Designing an antibody against a DUF222 domain protein

An arginine in the tail of the target lay between the heavy and light chains of the starting antibody, touched by both. The target was a DUF222 domain-containing protein from Actinomycetota, possibly a single domain of it, and the binder was an antibody Fv. Every structure and every conclusion about binding here came from computational prediction, not measurement.

Target sequence: MTLAADRELGTREFAMEDISTGVHASGFGQVGDGRSFSFHIERQQLVIEVYRPRLSGPVPVEDDVVAMATRKLTDIDLSDERSLSATVRDAVADAQRVSRATR

Starting binder: VH: QVQLVESGGGVVQPGRSLRLSCAASGFTFSDYDMHWVRQAPGKGLEWVALIRYNENKEYYSDSVKGRFTISRDNSKNTLYLQLKSLRPDDTAVYYCVGDNNFLFEPLTVHWGQGTLVTVSS VL: DIQMTQSPSSLSASIGDRVTITCRASRHNDEMLNWYQHKPGRAPKLLIYEASTLQAGVPSRFSGSGSGTDFTFTISSLQPEDFATYYCQQIETDSWAFGGGTKVDIK

Folding the sequences together gives this model.
């Protein structure tokens, strides 16, 4: 099972639930405090979105986003699931609050 | 203890240039977005510029865009502001400010004590 | 740049009074609004973030509320150390904006 929540996430149990590798890498998971996250590739960057605990519908929408992070792809092997998962975990821990309308 | 110490302020003539520095200690500088905020005599706080912690992107207020340059050196824990084409209305106390706006942490904002820039003929 | 309209620009009050300051953002503010206290010769001090969350160590007489474009800051019972200038602040991903400030003076 997932070993331990990293210290930046406190007692939260980070879990990758779905992951697709490759040039269009994407995925979804849980932070462990009721919030979820997703990631995808956009404009040569890994883009991470963190969602509020009570989604407005069955899938997250733009209004559910409460934080974001990005990573450049230069040091990521997108075909290696372990490397991608580690990068996403670190990026989720580094997500910054966003202050856009209706998030 | 957390410290932000600004330096490089002084009296300069209009049209001249000045470089401000801010030495940081007591926190992980590379985790913080860094800002300059100024306060002209008798006026309120005015945001000047931002440089991101990890992407090294810079943003400027309209009042300084094209004249000021914000930069940072994470290996020296130092923030900089290069002020060019100075005008009398740039006269202010300039504060170095760091913020940690990460979702999974409480908001943390650190302020320096400020350095005075006076632009007069 | 986003504009923050803060009112009043100044007020006079007595110890024990309830003080209310308002701030209006020029565009929708998704509760990323902060309140600062600033005394001459000192760095500004963060009191409230995310519209209503009290910073650690800040007395409970300070409070904030509001959403959208309209925000309110309240001191429930003014103390001698509360005479200062107060600023609202909007945080966006690429900028900050401050209100014009409210100077709270002794009546």
């Amino acid at each position: 099972m997932t070993l331990a929540a990293d210290r930046e996430l406190g007692t939260r149990e980070f879990a990758m639930e779905d992951i697709s590798t490759g040039v269009h890498a994407s995925g979804f998971g849980q932070v462990g405090d009721g919030r979820s996250f997703s990631f995808h590739i956009e404009r040569q960057q890994l883009v991470i979105e963190v969602y509020r605990p009570r989604l407005s519908g069955p899938v997250p929408v733009e209004d559910d986003v409460v934080a974001m992070a990005t990573r450049k792809l230069t040091d990521i092997d997108l075909s290696d699931e372990r490397s991608l998962s580690a990068t996403v975990r670190d990026a989720v821990a580094d997500a910054q609050r966003v202050s856009r309308a209706t998030r | 203890q957390v410290q932000l110490v600004e330096s490089g302020g002084g009296v300069v003539q209009p049209g001249r240039s000045l470089r401000l520095s801010c030495a940081a200690s007591g926190f992980t500088f590379s985790d913080y977005d860094m800002h300059w905020v100024r306060q002209a005599p008798g006026k309120g706080l005015e945001w000047v510029a931002l440089i991101r912690y990890n992407e090294n992107k810079e943003y400027y207020s309209d009042s300084v865009k094209g004249r000021f340059t914000i930069s940072r050196d994470n290996s020296k824990n130092t923030l900089y502001l290069q002020l060019k084409s100075l005008r009398p209305d740039d006269t202010a106390v300039y504060y170095c400010v760091g913020d940690n706006n990460f979702l999974f942490e409480p908001l943390t904002v650190h302020w320096g004590q400020g350095t005075l820039v006076t632009v007069s003929s | 740049d986003i504009q923050m309209t803060q009112s009043p620009s100044s007020l006079s009050a007595s110890i024990g009074d309830r003080v209310t300051i308002t701030c209006r953002a020029s565009r929708h503010n998704d509760e990323m609004l902060n309140w600062y206290q600033h005394k001459p010769g000192r760095a500004p001090k963060l009191l409230i973030y995310e519209a209503s969350t009290l910073q650690a160590g800040v007395p409970s007489r300070f409070s904030g509320s509001g959403s959208g474009t309209d925000f309110t800051f309240t001191i429930s019972s003014l103390q001698p150390e509360d005479f200062a200038t107060y600023y609202c602040q909007q945080i966006e991903t690429d900028s900050w904006a401050f209100g014009g400030g409210t100077k709270v003076d002794i009546k």

That arginine was R97. Target residues carry no prefix, while H: and L: mark the binder's heavy and light chains, each numbered sequentially rather than by an antibody scheme. CDR-H3 ran alongside target residues D94 to R97 and reached into the neighbouring surface, while the light chain met R97, S99 and R100. Each design was made from the current lead, initially the starting binder, and compared with it.

The H:F102I variant was set against the current lead, and its predicted binding was about the same. In CDR-H3, the phenylalanine had rested against D94 and Q96, with a backbone hydrogen bond to R97. Isoleucine kept only the D94 contact, while H:F104 gained R35 and H:L103 lost V66. An aromatic ring thus seemed dispensable here, but the replacement was not kept.

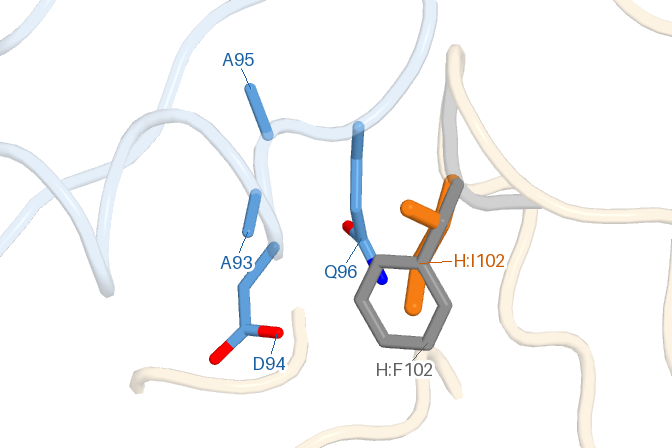
H:F102I with target residues A93 to Q96, showing the old side chain in gray, the new one in orange and the target in blue. Here and below, any dashes link polar atoms that lie close in one sampled model; some don't hold up in repeat predictions, and the text doesn't count them.

With H:F104E and L:Q90Y, the modelled complex seemed more loosely bound. H:F104 of CDR-H3 had lain among L9, R12, V31 and V92, whereas L:Q90 of CDR-L3 only grazed S99. The variant could not be placed reliably on the target. A carboxylate plausibly suited that largely nonpolar patch poorly, although the tyrosine may have contributed.

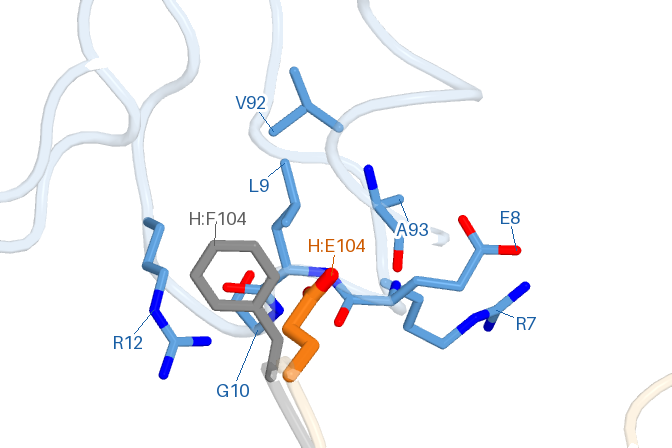
H:F104E with target residues including L9, R12 and V92.

Scoring of H:E55Q with L:E92P placed the design below the current lead in predicted binding. H:E55 of CDR-H2 had hydrogen bonded to T70, and L:E92 of CDR-L3 had brushed S99. No dependable arrangement emerged. Glutamine can still hydrogen bond but lacks the charge, and proline constrains a loop's backbone, so either could have been responsible.

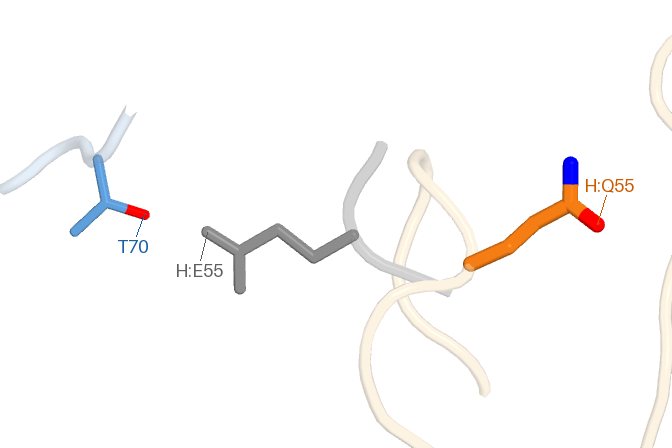
H:E55Q with target residue T70.

The variant carrying H:Y53K and H:L103Q was compared with the current lead, and its predicted binding was weaker. H:Y53 of CDR-H2 had leaned on Q96. H:L103 of CDR-H3 had nestled among V50, V66, A67, R35 and R97, its backbone hydrogen bonded to A95 and R97. Both replacements put strongly polar groups where packing had been, and the binder's position became uncertain.

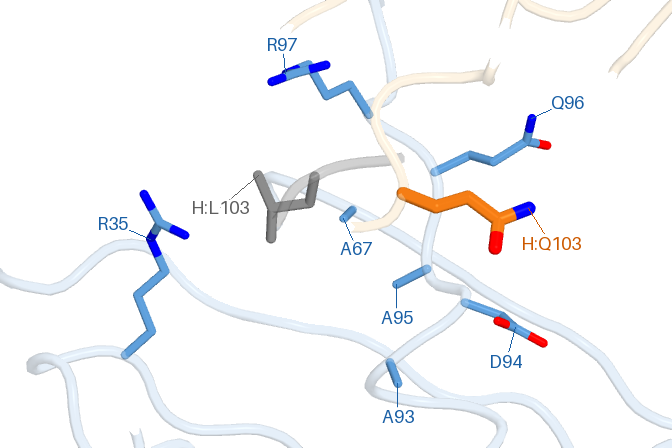
H:L103Q with target residues including R35, A67, A95 and R97.

With H:L103Q alone, the predicted complex again seemed more loosely bound. This replacement was therefore enough to do harm, and it too left no trustworthy geometry. Glutamine is close to leucine in size, but its amide needs hydrogen bond partners, which the side chains of V50, V66 and A67 cannot supply. The pocket probably called for hydrocarbon.

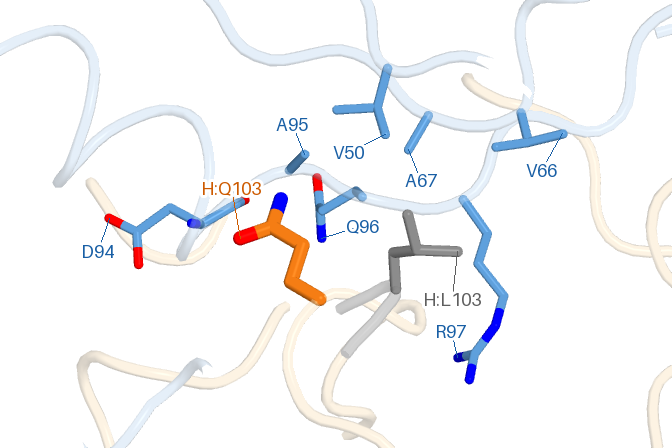
H:L103Q with target residues including V50, V66, A67 and R97.

Scoring of H:Y53R with H:L103K put predicted binding below that of the current lead. The tyrosine against Q96 and the leucine in the pocket both gave way to cations, and the model settled on no clear placement. Lysine would have brought positive charge into a nonpolar hollow flanked by R35 and R97, a likely cost, though the arginine's share was unknown.

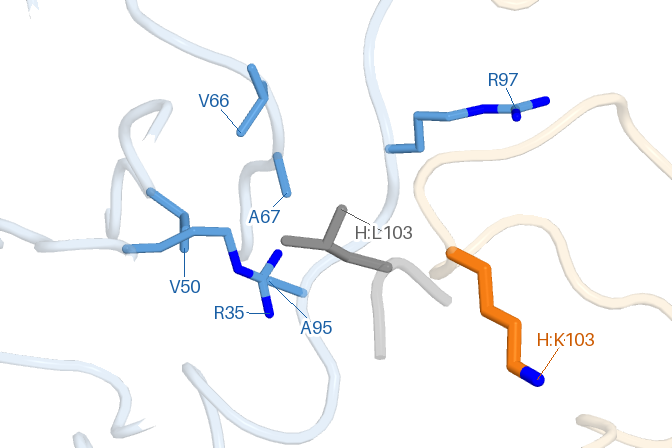
H:L103K with target residues including R35, V50, V66 and R97.

The variant with L:D30L and L:E50G was set against the current lead, and its computed binding was inferior. L:D30 of CDR-L1 had lain against R100, and L:E50 of CDR-L2 had formed a salt bridge with R97. The new contacts could not be read with confidence. Stripping acids from a surface facing an arginine-rich tail probably spoiled the charge match.

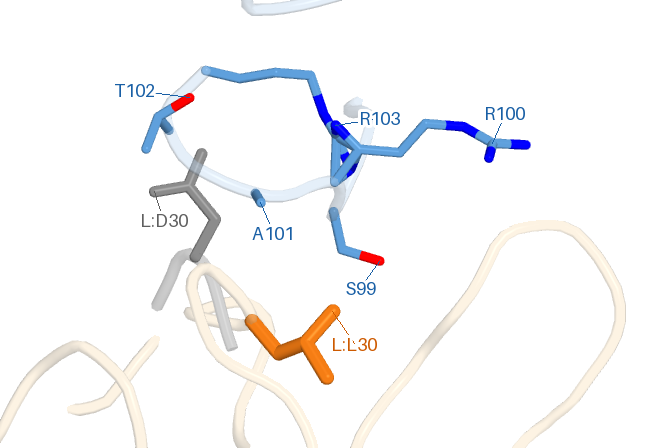
L:D30L with target residues S99 to R103.

With H:Y53R and H:F104Y, the complex seemed less tightly bound in the prediction. The original rings had touched Q96 and the patch around V31, respectively, and the variant's docking was unreliable. Arginine added positive charge near a basic tail, while tyrosine added only a hydroxyl, but the pair could not show which mattered.

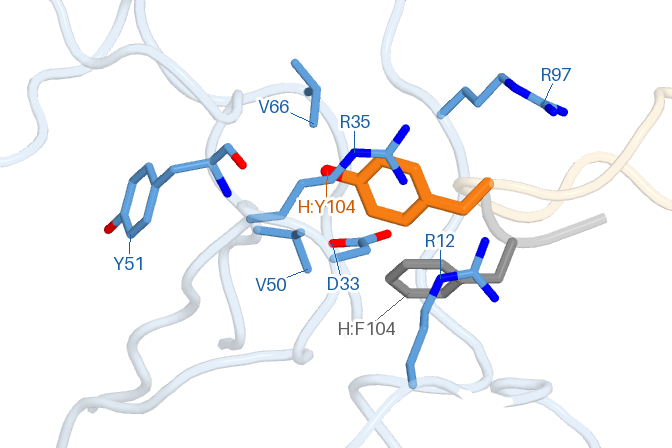
H:F104Y with target residues including R12, D33 and R35.

Scoring of H:L103Y with H:F104W ranked the design beneath the current lead in predicted binding. These neighbours had filled the V50 pocket and covered the V31 patch. Both grew larger, and no convincing fit was found. Crowding was a reasonable guess, since nonpolar surface helps only when its shape matches the space available.

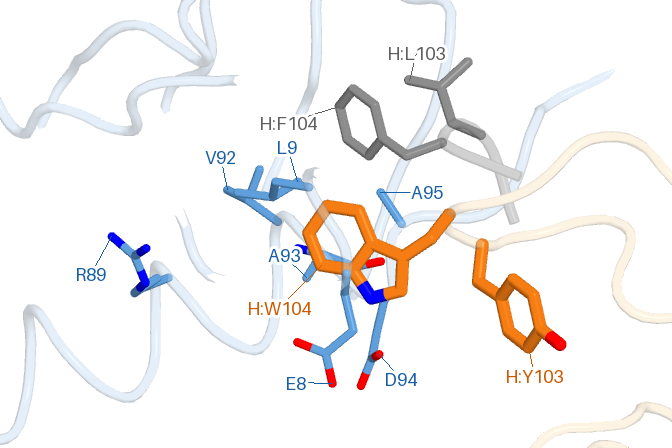
H:L103Y and H:F104W with target residues including L9, V92 and A95.

The variant combining H:N101E and L:I91Y met the same comparison, and its predicted binding was poorer. H:N101 of CDR-H3 had lain along R97, hydrogen bonding through both side chain and backbone, and the backbone of L:I91 in CDR-L3 had bonded to S99. The resulting geometry was ambiguous. Glutamate might seem a natural partner for arginine, but it is longer than asparagine and its side chain cannot donate a hydrogen bond. The bulky tyrosine was equally suspect.

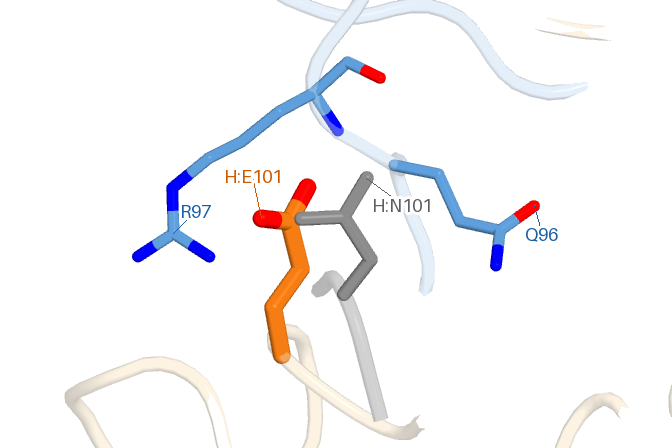
H:N101E with target residues Q96 and R97.

With H:Y53I, the modelled complex seemed more tightly bound. Isoleucine rested against Q96 just as tyrosine had. Elsewhere, L:T93 gained a hydrogen bond to the backbone of S99, and H:L103 lost touch with V66. A compact nonpolar side chain may have let the tail settle better, though the local contacts did not explain the gain. This design became the current lead.

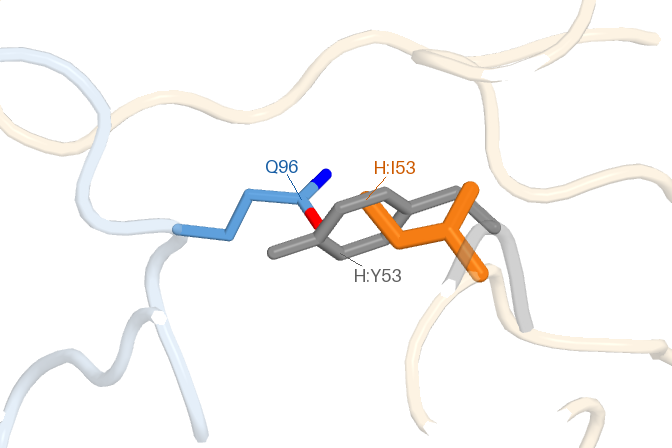
H:Y53I with target residue Q96.

Scoring of H:F104Y with L:I91Y placed predicted binding far below the current lead. In that lead, H:F104 lay against V31, V92 and A93, and L:I91 only skimmed S99. The variant had no credible placement. Each tyrosine had already appeared in a losing pair, and neither had been tried alone, so the cause remained open.

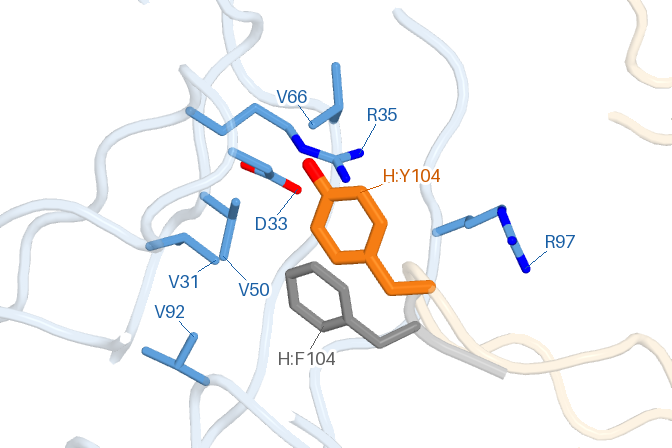
H:F104Y with target residues including V31, D33, R35 and V92.

The H:F102G variant was set against the current lead, and its predicted binding was far weaker. The side chain that had covered D94 and Q96 was gone, and the complex was left ill defined. Since isoleucine had been tolerated, the position probably needed some nonpolar bulk, or a backbone less flexible than glycine's.

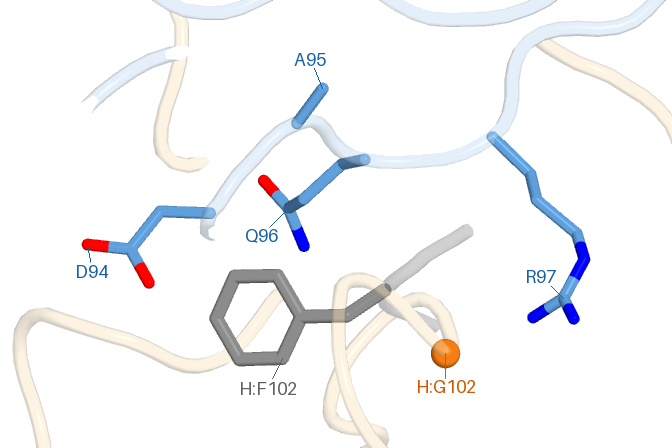
H:F102G with target residues D94 to R97.

With H:R52L and L:E92N, the predicted complex seemed much more loosely bound. H:R52 of CDR-H2 had made only glancing contact with R97 and V98, as had L:E92 with S99. The variant's position could not be trusted, and such faint contacts did not account for so large a fall. One of these residues may have supported the binder's own loops.

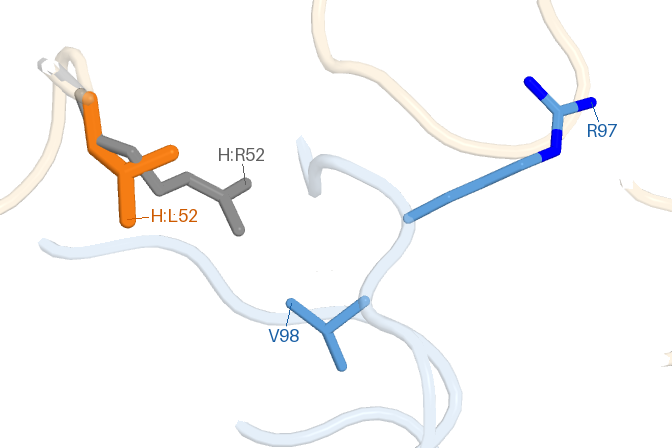
H:R52L with target residues R97 and V98.

Scoring of H:D33N with H:F102I placed predicted binding far above the current lead. H:D33 of CDR-H1, hydrogen bonded to Q96 at the start, was by now scarcely in contact with it. Asparagine restored that bond, and H:N100 also bonded to Q96. H:I102 again touched just D94. L:D30 gained a salt bridge with R100, while H:E105 lost a salt bridge with R7 and its backbone bond to R97. Amides both donate and accept hydrogen bonds, which suits a glutamine partner. The isoleucine's earlier neutral result pointed toward the asparagine, but that was in another background, so the credit stayed shared. Both replacements entered the current lead.

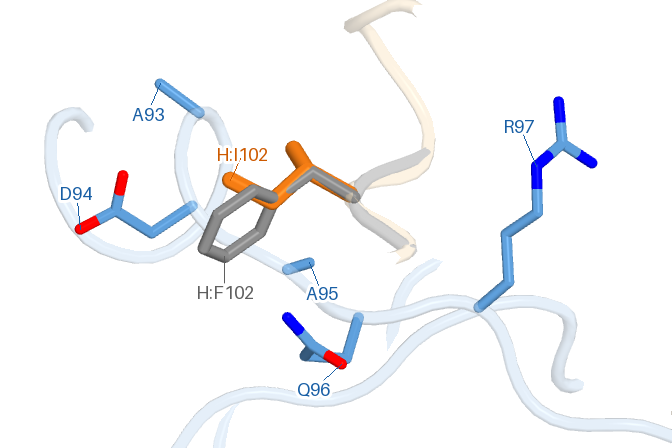
H:F102I with target residues A93 to R97.

The variant with H:F104Y and L:E92Y was compared with the current lead, and its predicted binding was superior. H:Y104 kept the phenylalanine's contacts with L9, R12 and V31, gave up R35 and V92, and reached target D33 with a hydrogen bond. L:E92 had rested on S99, whereas L:Y92 lay against R100 and A101. L:T93 gained a bond between its backbone and that of S99, while L:D30 lost its hold on R100. Tyrosine plausibly suited both places by combining a flat ring with a polar tip. Neither was isolated, but the earlier losses with H:F104Y evidently depended on the accompanying replacements or the background. Both were carried forward.

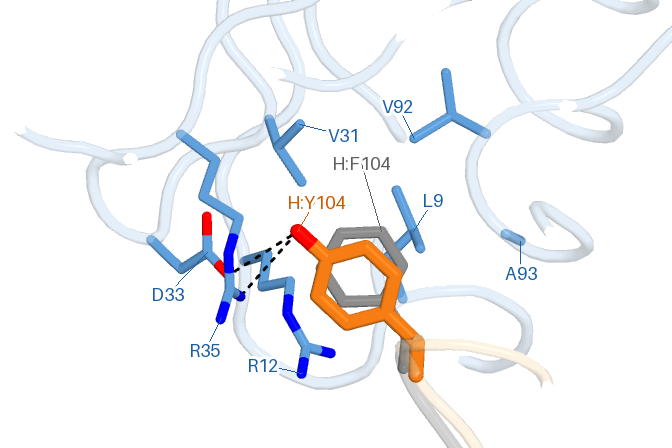
H:F104Y with target residues including L9, R12, V31 and D33.

With L:M32Q, the modelled complex seemed about as tightly bound. In CDR-L1, glutamine lay against R97 and S99 as methionine had, suggesting that reach mattered more here than polarity. The current lead was retained.

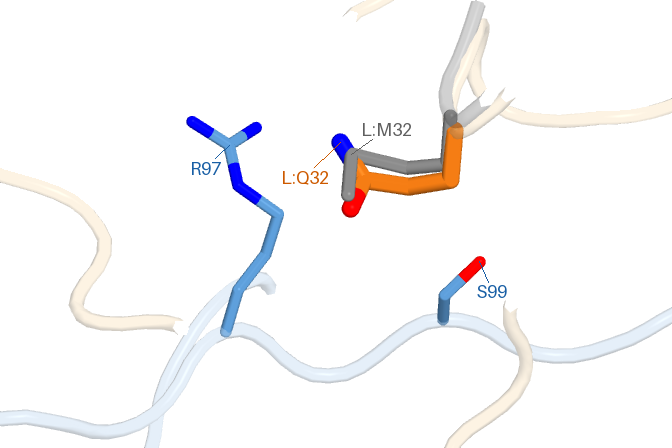
L:M32Q with target residues R97 and S99.

The best design overall carried H:D33N, H:Y53I, H:F102I, H:F104Y and L:E92Y. Its predicted binding was far better than that of the start, and its interface was modelled with confidence.

Final binder: VH: QVQLVESGGGVVQPGRSLRLSCAASGFTFSDYNMHWVRQAPGKGLEWVALIRINENKEYYSDSVKGRFTISRDNSKNTLYLQLKSLRPDDTAVYYCVGDNNILYEPLTVHWGQGTLVTVSS VL: DIQMTQSPSSLSASIGDRVTITCRASRHNDEMLNWYQHKPGRAPKLLIYEASTLQAGVPSRFSGSGSGTDFTFTISSLQPEDFATYYCQQIYTDSWAFGGGTKVDIK

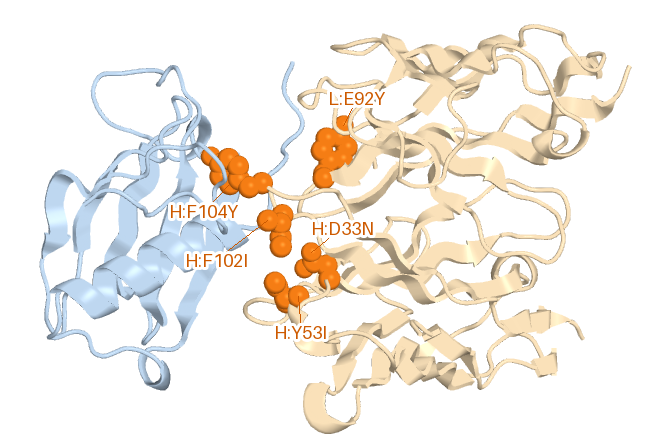
The whole final complex, with the target in pale blue, the binder in pale orange and the side chains that differ from the start as orange spheres.

The predictions favored a binder that followed the target from D94 into its tail while anchoring CDR-H3 alongside. The anchor was leucine at H:103, against R35, A67 and R97. Beside it, they favored nonpolar bulk at H:102 over D94, and a ring at H:104 against L9, R12 and V31, with tyrosine able to bond to target D33. Q96 was best met by asparagines at H:33 and H:100 and a compact nonpolar residue at H:53. R97 was held by H:N101 and the acid L:E50. Further along, the backbones of L:I91 and L:T93 bonded to S99, and L:Y92 covered R100 and A101.

The clearest things to avoid, by these predictions, were glutamine in the H:103 pocket and glycine at H:102. Less certain, because they came only in pairs, were lysine or tyrosine at H:103, cations at H:53, glutamate at H:101 or H:104, tryptophan at H:104, tyrosine at L:91, and removing the light chain's acids facing R97 and R100.